# Fitting an antibody to a helix-and-strand site on a YezG family protein

How do you grip a surface that is part hydrocarbon and part exposed backbone? Greasy side chains call for a partner of matching shape, while the edge of a strand calls for well-aligned hydrogen bonds. Our target, an immunity protein of the YezG family from Pararhizobium, presents the two side by side. Every structure and binding change here is a computer prediction, not a measurement.

Here is the target: MATLDSPAEIYNHVFDALLMLPEGDWLEIHLHADVDDGSVGLTADYRTNTDSTENLDVRKLDHSVSKAIRDLRRIMAGSTGKEWTKAHFLLKRSGEYSVHFD

And here is our starting antibody Fv: VH: QVQLVQSGAEVKKPGSSVKVSCKASGGSVSSYAISWVRQAPGQGLEWMGWIISKLLLENYAQKFQGRVIITADESSNTAYMELNSLKSEDTAVYYCAKNKSDGIWVPVRGIRLAFDIWGQGTMVTVSS VL: DIVLTQTPLSLPVSLGDQASISCRSSQSLLNSDGNNYLHWYLQKPGQSPKLLIYKASNRASGVPDRFSGSGSGTDFTLKISRVEAEDLGVYFCSQGLRGDSLTFGAGTKLELK

Co-folded model of the target and the binder:
């Protein structure tokens, strides 16, 4: 709904949305994004305390998540000159996250 | 091993600005949360803000919002803290520090950082 | 704001003494992951702070076994089993679990009698 204007707002929005996907206990949530000029492809999974990986249905994510990721790519390209095509969002149960771009 | 080396002491007039540098070696400044903490003479420690330049993230303590600008330059491997509109109460030693973790973990909410590597400190004296 | 209250503010000791420093938080520092996000630093005169203990009880790299941290929730303790000359200085606790800022206790000066 609202336009997200900063990387911090975008990261918080993405990770808040990821928190809502798992239906059981989890230790890590992973979101993989493939981004090009016209689309965002998403896959997600989470790890459990039994060292298993469970797929998550990204169709449950609000459209604002894909928009936020495209906006992040645009903002970073404007600020750094770098145009990544892949992003990996990792969220730990501790509430800590990391993001890797490729 | 990572080291942080800061610029030298400065004497400033009230109303002016100061920009302190923090050069990293043994690691990339962009891989860490670089925090700035100050200590007035005989006083405790006061956190000012942090930057994670790789993620285009920065966060400032509310007390300093609008007066402090924290930046990083990857090509020189240096972080900077600029404090504007200086007052005599800004007289302090200014430290940069990096977070203990591997530099890729950022709290979604709150600040959970412990700082394991600190610069040597930069004395900034503000007097007329 | 989370306030950290350290006691005592000054702790005179003889070398070889056991020392104990308290840090009390105005709010719980226990996170949902089971960790307490309270850290301890030592600052020797004229030096930068040095991390001693992170997440209440974990010794940082190179910190001797005589340092130990304990506590949970709102009450935390740093203990030194046998004080050495290199341990003299000001000890700070810090937190950043909740709120918009990292905060520090006022410090405890460990000094010779």
């Amino acid at each position: 709904m609202a336009t997200l204007d900063s990387p911090a707002e975008i990261y918080n929005h993405v990770f808040d949305a990821l928190l809502m996907l798992p239906e059981g206990d989890w230790l890590e949530i992973h979101l993989h994004a493939d981004v090009d000029d016209g689309s965002v492809g998403l896959t997600a999974d989470y790890r459990t305390n039994t060292d298993s990986t469970e797929n998550l249905d990204v169709r449950k994510l609000d459209h604002s998540v894909s928009k936020a990721i495209r906006d992040l790519r645009r903002i970073m390209a404007g600020s750094t000159g770098k145009e990544w095509t892949k992003a990996h969002f990792l969220l730990k149960r501790s509430g800590e996250y990391s993001v890797h771009f490729d | 091993q990572v080291q942080l080396v800061q610029s030298g002491a400065e004497v400033k007039k009230p109303g002016s600005s100061v920009k302190v540098s923090c050069k990293a070696s043994g690691g990339s400044v962009s891989s860490y949360a670089i925090s700035w903490v100050r200590q007035a003479p005989g006083q405790g420690l006061e956190w000012m803000g942090w930057i994670i330049s790789k993620l285009l993230l920065e966060n400032y303590a509310q007390k300093f919002q609008g007066r402090v600008i924290i930046t990083a330059d990857e090509s020189s491997n240096t972080a900077y803290m600029e404090l504007n509109s200086l007052k005599s109460e800004d007289t302090a030693v200014y430290y940069c520090a990096k977070n203990k973790s591997d530099g890729i973990w950022v709290p979604v909410r709150g600040i959970r950082l412990a700082f394991d590597i600190w610069g040597q400190g930069t004395m900034v004296t503000v007097s007329s | 704001d989370i306030v950290l209250t350290q006691t005592p503010l000054s702790l005179p000791v003889s070398l070889g003494d056991q020392a104990s420093i308290s840090c009390r938080s105005s709010q719980s520092l226990l996170n949902s992951d089971g960790n307490n996000y309270l850290h301890w630093y030592l600052q020797k005169p004229g030096q930068s702070p040095k991390l001693l203990i992170y997440k209440a009880s974990n010794r940082a790299s190179g910190v001797p076994d005589r340092f130990s941290g304990s506590g949970s929730g709102t009450d935390f303790t740093l203990k030194i089993s046998r004080v050495e000359a290199e341990d003299l200085g000001v000890y700070f606790c810090s937190q950043g679990l909740r709120g918009d800022s990292l905060t520090f206790g006022a410090g405890t000066k460990l000094e010779l009698k």

Binder residues carry HC for the heavy chain or LC for the light chain, and unprefixed residues are the target's. Numbering is sequential along each chain.

In the starting model, HC Leu55, HC Leu56 and HC Leu57 in CDR-H2 lie mainly against the target's helices. CDR-H3 follows a strand, where HC Val106 pairs backbones with Tyr97, and HC Val108 with Gly95. CDR-L1 meets a loop at Ser94.

## HC L55F/L57I/I104F

We begin with three hydrophobic exchanges. HC Leu55 rests against Tyr11 and Val99, its backbone hydrogen-bonded to Tyr11. HC Leu57 covers Pro7, Ala8 and Tyr11, while HC Ile104 in CDR-H3 grazes Tyr97 and Ser98.

The predicted verdict is a large loss. The mutant cannot be placed reliably, so we have no new contacts to read. Perhaps shape matters here as well as greasiness. We keep the starting design.

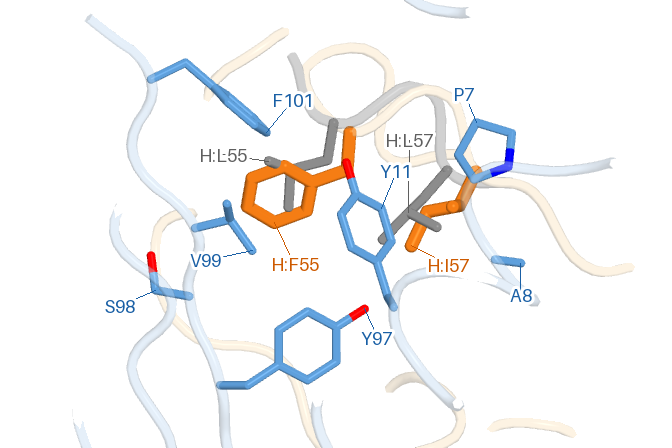
HC L55F/L57I near target Pro7, Ala8, Tyr11 and Val99, with old side chains gray, new ones orange and target residues blue. Dashes in these pictures mark polar contacts in a single prediction; the text counts only contacts that most of the models share.

## HC L57D/R109G and LC S32N

HC Leu57, over Pro7, Ala8 and Tyr11, now becomes aspartate. Glycine replaces HC Arg109, a CDR-H3 salt-bridge partner of Asp16, and asparagine replaces LC Ser32, which brushes Arg93.

According to the structural model, binding decreases sharply, and no trustworthy arrangement emerges. Burying a charge against the helix could be costly, as could removing the salt bridge.

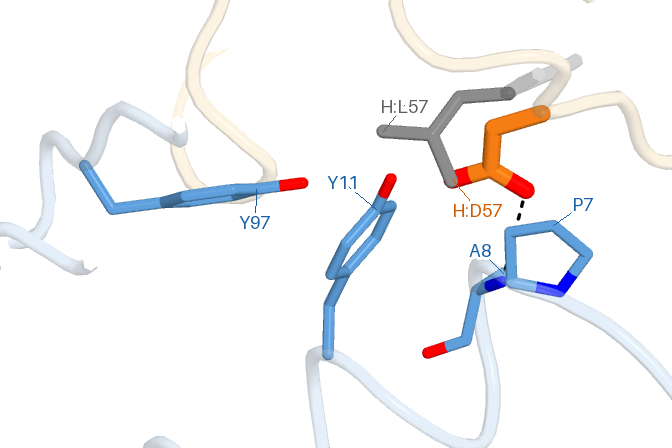
HC L57D with target Pro7, Ala8, Tyr11 and Tyr97.

## HC S53A/K54E/W105Y

In CDR-H2, HC Ser53 has no steady contact, and HC Lys54 just reaches Met76 and Phe101. In CDR-H3, HC Trp105 spreads across Leu90, Lys92, Glu96, Tyr97 and Ser98.

Applied to this binder, the substitutions are predicted to benefit binding, making this the best design so far. Yet HC Tyr105 leans only on Ser98, and the other two positions keep their marginal roles. HC Val106 also loses its packing against Tyr97, and HC Val108 its bond to Gly95. The contacts do not explain the gain.

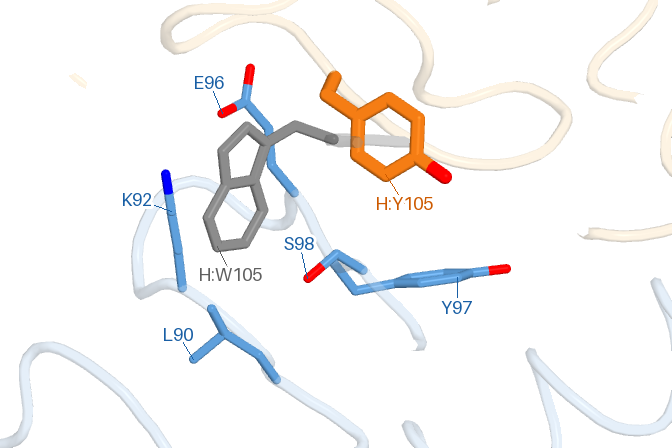
HC W105Y with target Leu90, Lys92, Glu96, Tyr97 and Ser98.

## HC G103P/Y105V/P107G

Now we trade a glycine and a proline within CDR-H3 and shrink the residue midway between them. HC Gly103 has no regular partner, HC Tyr105 sits on Ser98, and HC Pro107 skims Tyr97.

Swapped into the best design so far, the changes impair predicted binding. HC Val105 packs and pairs backbones with Tyr97, while HC Pro103 grazes Ser98 and HC Gly107 grazes Gly95 and Tyr97. Moving the loop's stiff and flexible points may cost more than the new bond returns.

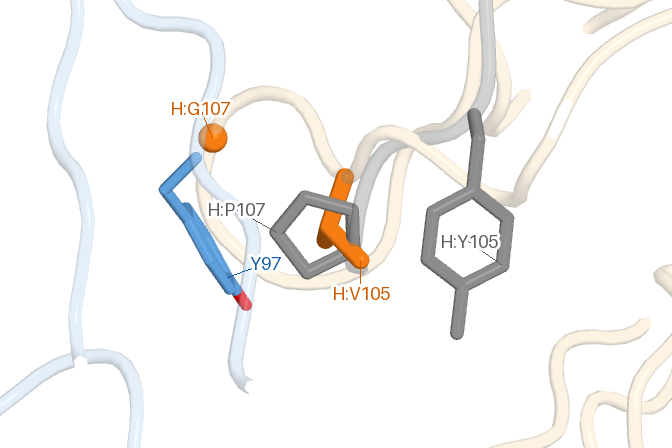
HC Y105V/P107G beside target Tyr97, with the old binder overlaid on the new pose.

## HC I104Y/R112F and LC S32R/D33N

At this stage HC Ile104 and LC Ser32 make no lasting contact. HC Arg112 in CDR-H3 brushes Ser94 and Glu96, and LC Asp33 rests on Ser94.

Judged against the best design so far, the modelled hold is neither noticeably firmer nor looser, so we do not adopt the mutant. HC Tyr104 meets Ser98, LC Asn33 adds a hydrogen bond to the Ser94 backbone, and HC Leu55 reaches Phe101. HC Phe112 only skims Glu96, and LC Arg32 stays free. Extra contacts need not make a better design.

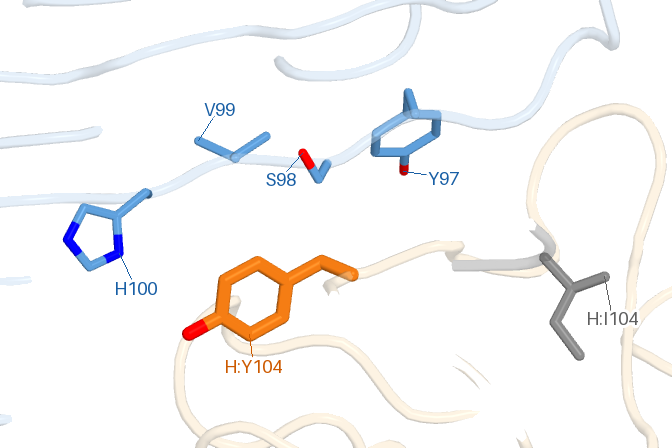
HC I104Y near target Tyr97, Ser98, Val99 and His100, with the old binder overlaid on the new pose.

## HC L56R/P107N and LC N31L

HC Leu56 nestles among Pro7, Met76 and Ser79. HC Pro107 lightly touches Tyr97, and LC Asn31 in CDR-L1 does the same with Ser94.

In short, predicted binding heads steeply downward. There is no dependable complex to inspect, but a long, charged arginine plausibly suits that largely nonpolar patch poorly.

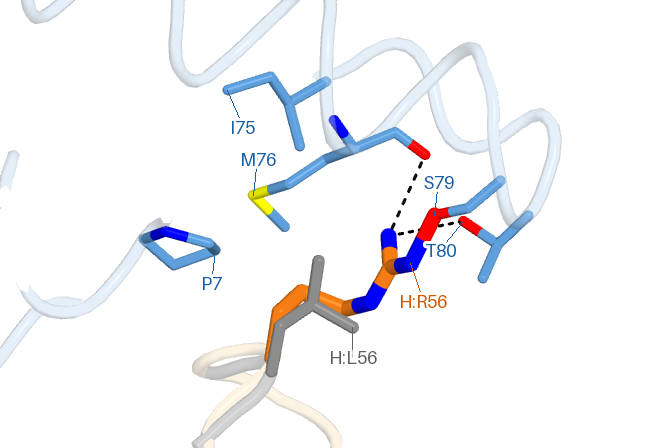
HC L56R among target Pro7, Ile75, Met76 and Ser79.

## HC L56P/Y105N/P107I

Here proline takes the place of HC Leu56 against Pro7, Met76 and Ser79. HC Tyr105, on Ser98, becomes asparagine, and HC Pro107, at the fringe of Tyr97, becomes isoleucine.

The computed verdict is a loss. HC Asn105 hydrogen-bonds to Ser98 and HC Ile107 lies against Glu96, but HC Pro56 keeps only Pro7, and HC Leu55 lets go of Val99. The thinner CDR-H2 packing probably outweighs what the strand offers.

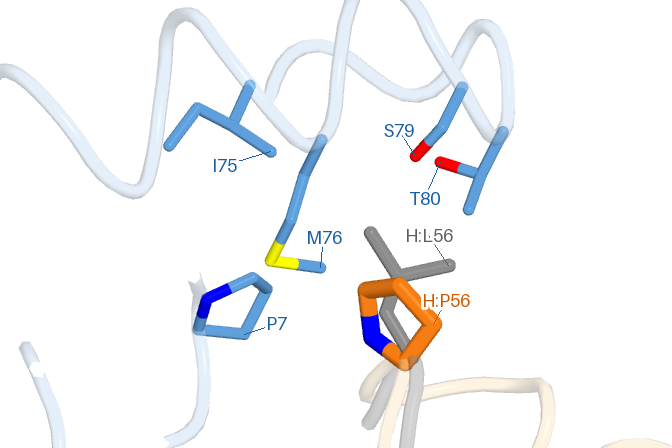
HC L56P among target Pro7, Ile75, Met76 and Ser79.

## HC L56F/L57E/R112S and LC S32N

HC Leu56 contacts Pro7, Met76 and Ser79, and its neighbour HC Leu57 contacts Ala8 and Tyr11. HC Arg112 grazes Ser94 and Glu96, while LC Ser32 has no steady partner.

The model has binding decreasing greatly, with no convincing placement. A bulky ring and a carboxylate may both sit badly against the helices, though we cannot separate their effects.

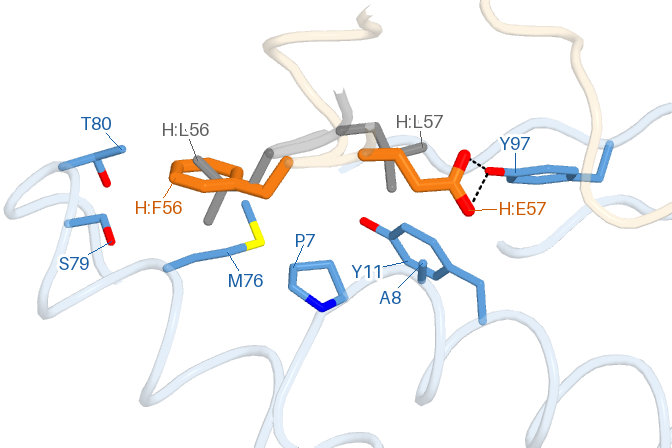
HC L56F/L57E with target Pro7, Ala8, Tyr11, Met76 and Ser79.

## HC L55K/Y105L/P107F and LC Y37K

Recall that HC Leu55 lies on Tyr11 and Val99. HC Tyr105 meets Ser98, HC Pro107 brushes Tyr97, and LC Tyr37 makes no consistent contact.

In this binder, the set is predicted to be highly detrimental to binding, and the pose becomes uncertain. One suspect is HC Lys55, whose charged tip would have to shed water to occupy the leucine's place.

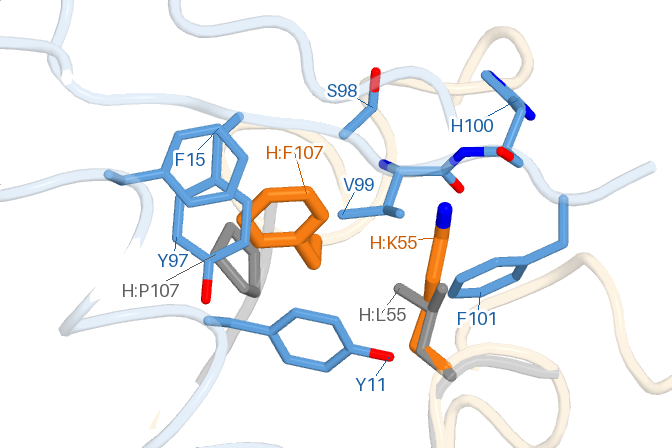
HC L55K/P107F overlaid on the earlier design's pose, near target Tyr11, Phe15, Tyr97 and Val99.

## HC L55Y/L56H/L57M/P107V

What if all three leucines change together? Between them they cover Pro7, Ala8, Tyr11, Met76, Ser79 and Val99. HC Pro107, glancing off Tyr97, changes too.

Introduced into the best design so far, these substitutions severely impair expected binding, and no reliable contacts can be assigned. Flat, partly polar rings may be poor stand-ins for branched hydrocarbon.

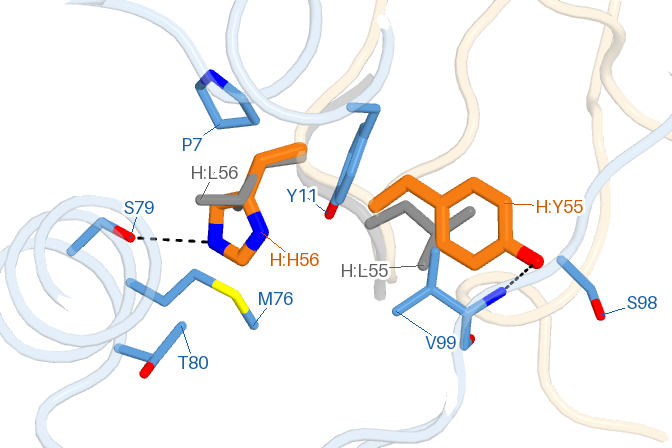
HC L55Y/L56H with target Pro7, Tyr11, Met76, Ser79 and Val99.

## HC L55G/G103S/V106H and LC S32T

This mutant removes the HC Leu55 side chain from Tyr11 and Val99. HC Val106 only skims Glu96 and Tyr97, and neither HC Gly103 nor LC Ser32 steadily engages the target.

Compared with the best design so far, the predicted hold is far looser, without a credible pose. Glycine would leave a gap and make CDR-H2 more flexible, which may be part of the reason.

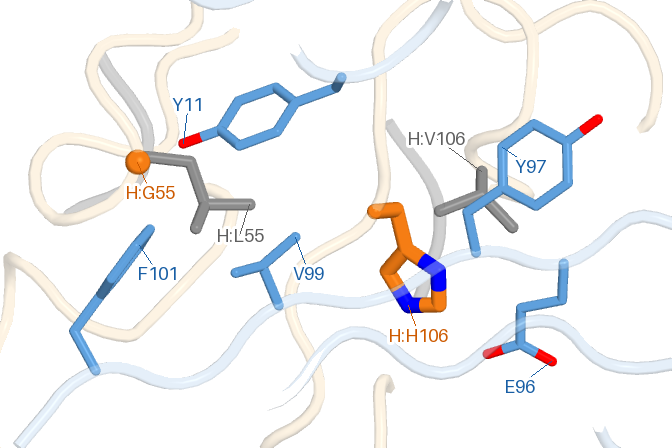
HC L55G/V106H with target Tyr11, Glu96, Tyr97 and Val99.

## HC V108I/R112Y and LC N31V/Y37F

HC Val108 grazes Tyr97, HC Arg112 grazes Ser94 and Glu96, and LC Asn31 just reaches Ser94. LC Tyr37 has no regular partner.

Overall, computed binding moves neither up nor down appreciably, and we keep what we had. HC Ile108 settles on Tyr97, HC Tyr112 on Glu96, and HC Leu55 on Phe101. LC Val31 loses touch, while LC Phe37 brushes Ser94. These positions seem tolerant, unless opposing effects cancel.

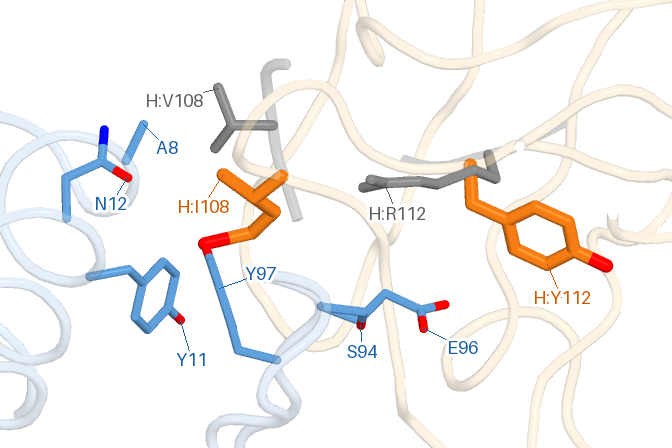
HC V108I/R112Y with target Tyr11, Ser94, Glu96 and Tyr97.

## HC L55G/L56E/Y105Q and LC S32R

We return to HC Leu55, on Tyr11 and Val99, and HC Leu56, on Pro7, Met76 and Ser79. HC Tyr105, against Ser98, and the unengaged LC Ser32 change with them.

The prediction's verdict is a heavy loss, and the binder finds no settled position. Stripping away one leucine and putting a charge in place of the next likely dismantles the hydrophobic contact.

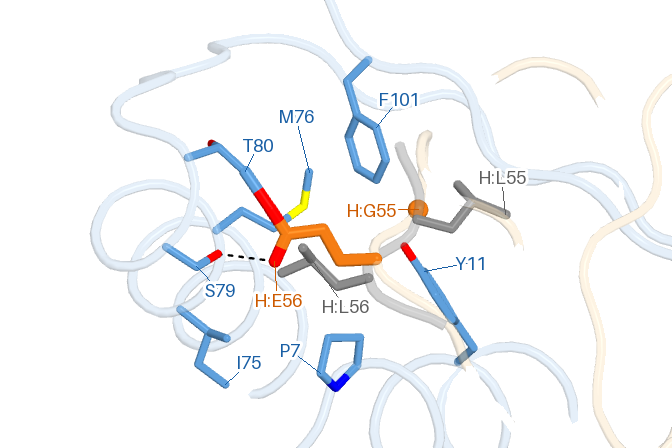
HC L55G/L56E with target Pro7, Tyr11, Met76, Ser79 and Phe101.

## HC P107L/V108I and LC D33L

HC Pro107 and HC Val108 both touch Tyr97 lightly, and LC Asp33 rests against Ser94.

By the model's account, binding decreases. HC Leu107 packs against Glu96, HC Ile108 skims Asn12 and Tyr97, and LC Leu33 stays on Ser94. Glu96 also gains contact with HC Tyr105 and a salt bridge with HC Arg112, while HC Val106 regains Tyr97. None of that explains a loss, though the proline may have been helping to shape the loop.

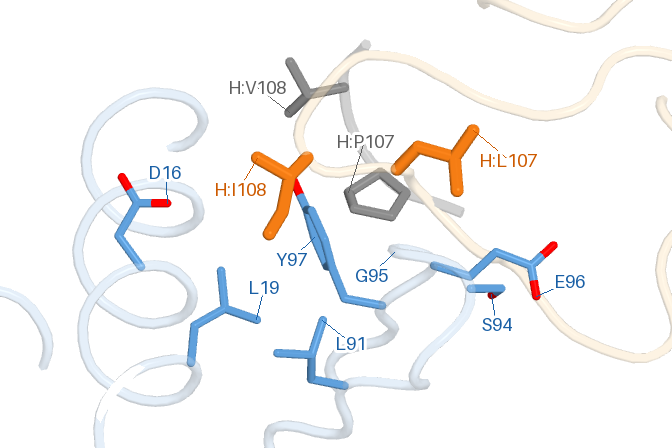
HC P107L/V108I near target Gly95, Glu96 and Tyr97, with the old binder overlaid on the new pose.

## HC S31D/Y32T/I111P/A114G

HC Ser31 and HC Tyr32 sit in CDR-H1, and HC Ile111 and HC Ala114 in CDR-H3. None is in steady contact with the target.

Applied together, the substitutions are predicted to help binding, and we carry them forward. The new residues still make no steady contact, but HC Leu55 gains Phe101, HC Leu56 gains Ile75, and HC Ile104 gains His100. The effect is presumably indirect, through loop shape, and no single substitution can take the credit.

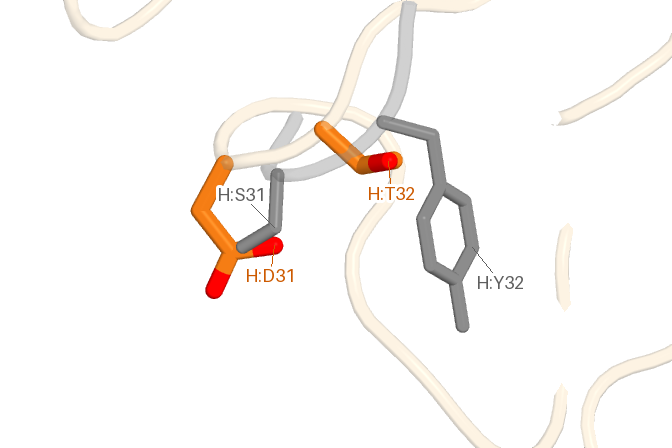
HC S31D/Y32T, with no target residue close enough to be drawn.

## HC S31D/Y32T/S53A/K54E/W105Y/I111P/A114G together

That mutant is our best design overall: VH: QVQLVQSGAEVKKPGSSVKVSCKASGGSVSDTAISWVRQAPGQGLEWMGWIIAELLLENYAQKFQGRVIITADESSNTAYMELNSLKSEDTAVYYCAKNKSDGIYVPVRGPRLGFDIWGQGTMVTVSS VL: DIVLTQTPLSLPVSLGDQASISCRSSQSLLNSDGNNYLHWYLQKPGQSPKLLIYKASNRASGVPDRFSGSGSGTDFTLKISRVEAEDLGVYFCSQGLRGDSLTFGAGTKLELK

Its predicted binding is far better than that of the starting design, although the modelled interface is only moderately certain. Notice that CDR-H3 has shifted along the strand: HC Val106 now pairs backbones with Val99, and HC Val108 with Tyr97.

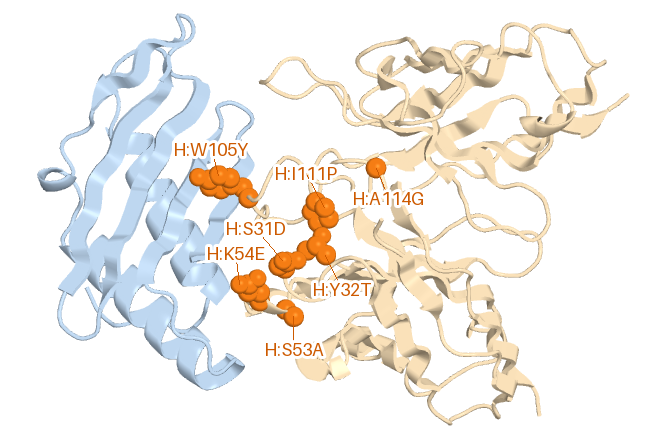
The final complex, with the target pale blue, the binder pale orange and side chains that differ from the start as orange spheres.

So what does this target want? The predictions favor leucines at HC positions 55, 56 and 57, covering the patch around Pro7, Tyr11, Met76 and Val99. Every mutant that disturbs them fares worse, though always with other substitutions present.

Along the strand, they favor backbone pairing through the two valines, a tyrosine at HC position 105 across His88, Leu90 and Ser98 to His100, and a retained proline at HC position 107. Polar residues complete the modelled rim. Framework HC Glu74 forms a salt bridge with Lys82, as HC Asp102 does with Lys92. HC Arg109 hydrogen-bonds to Tyr97, and LC Asn31 and LC Asp33 meet Ser94.

The predictions argue against charges, rings or glycine in place of the leucines, and against adding contacts for their own sake. They favor preserving that hydrophobic patch while adjusting the loop residues around the interface.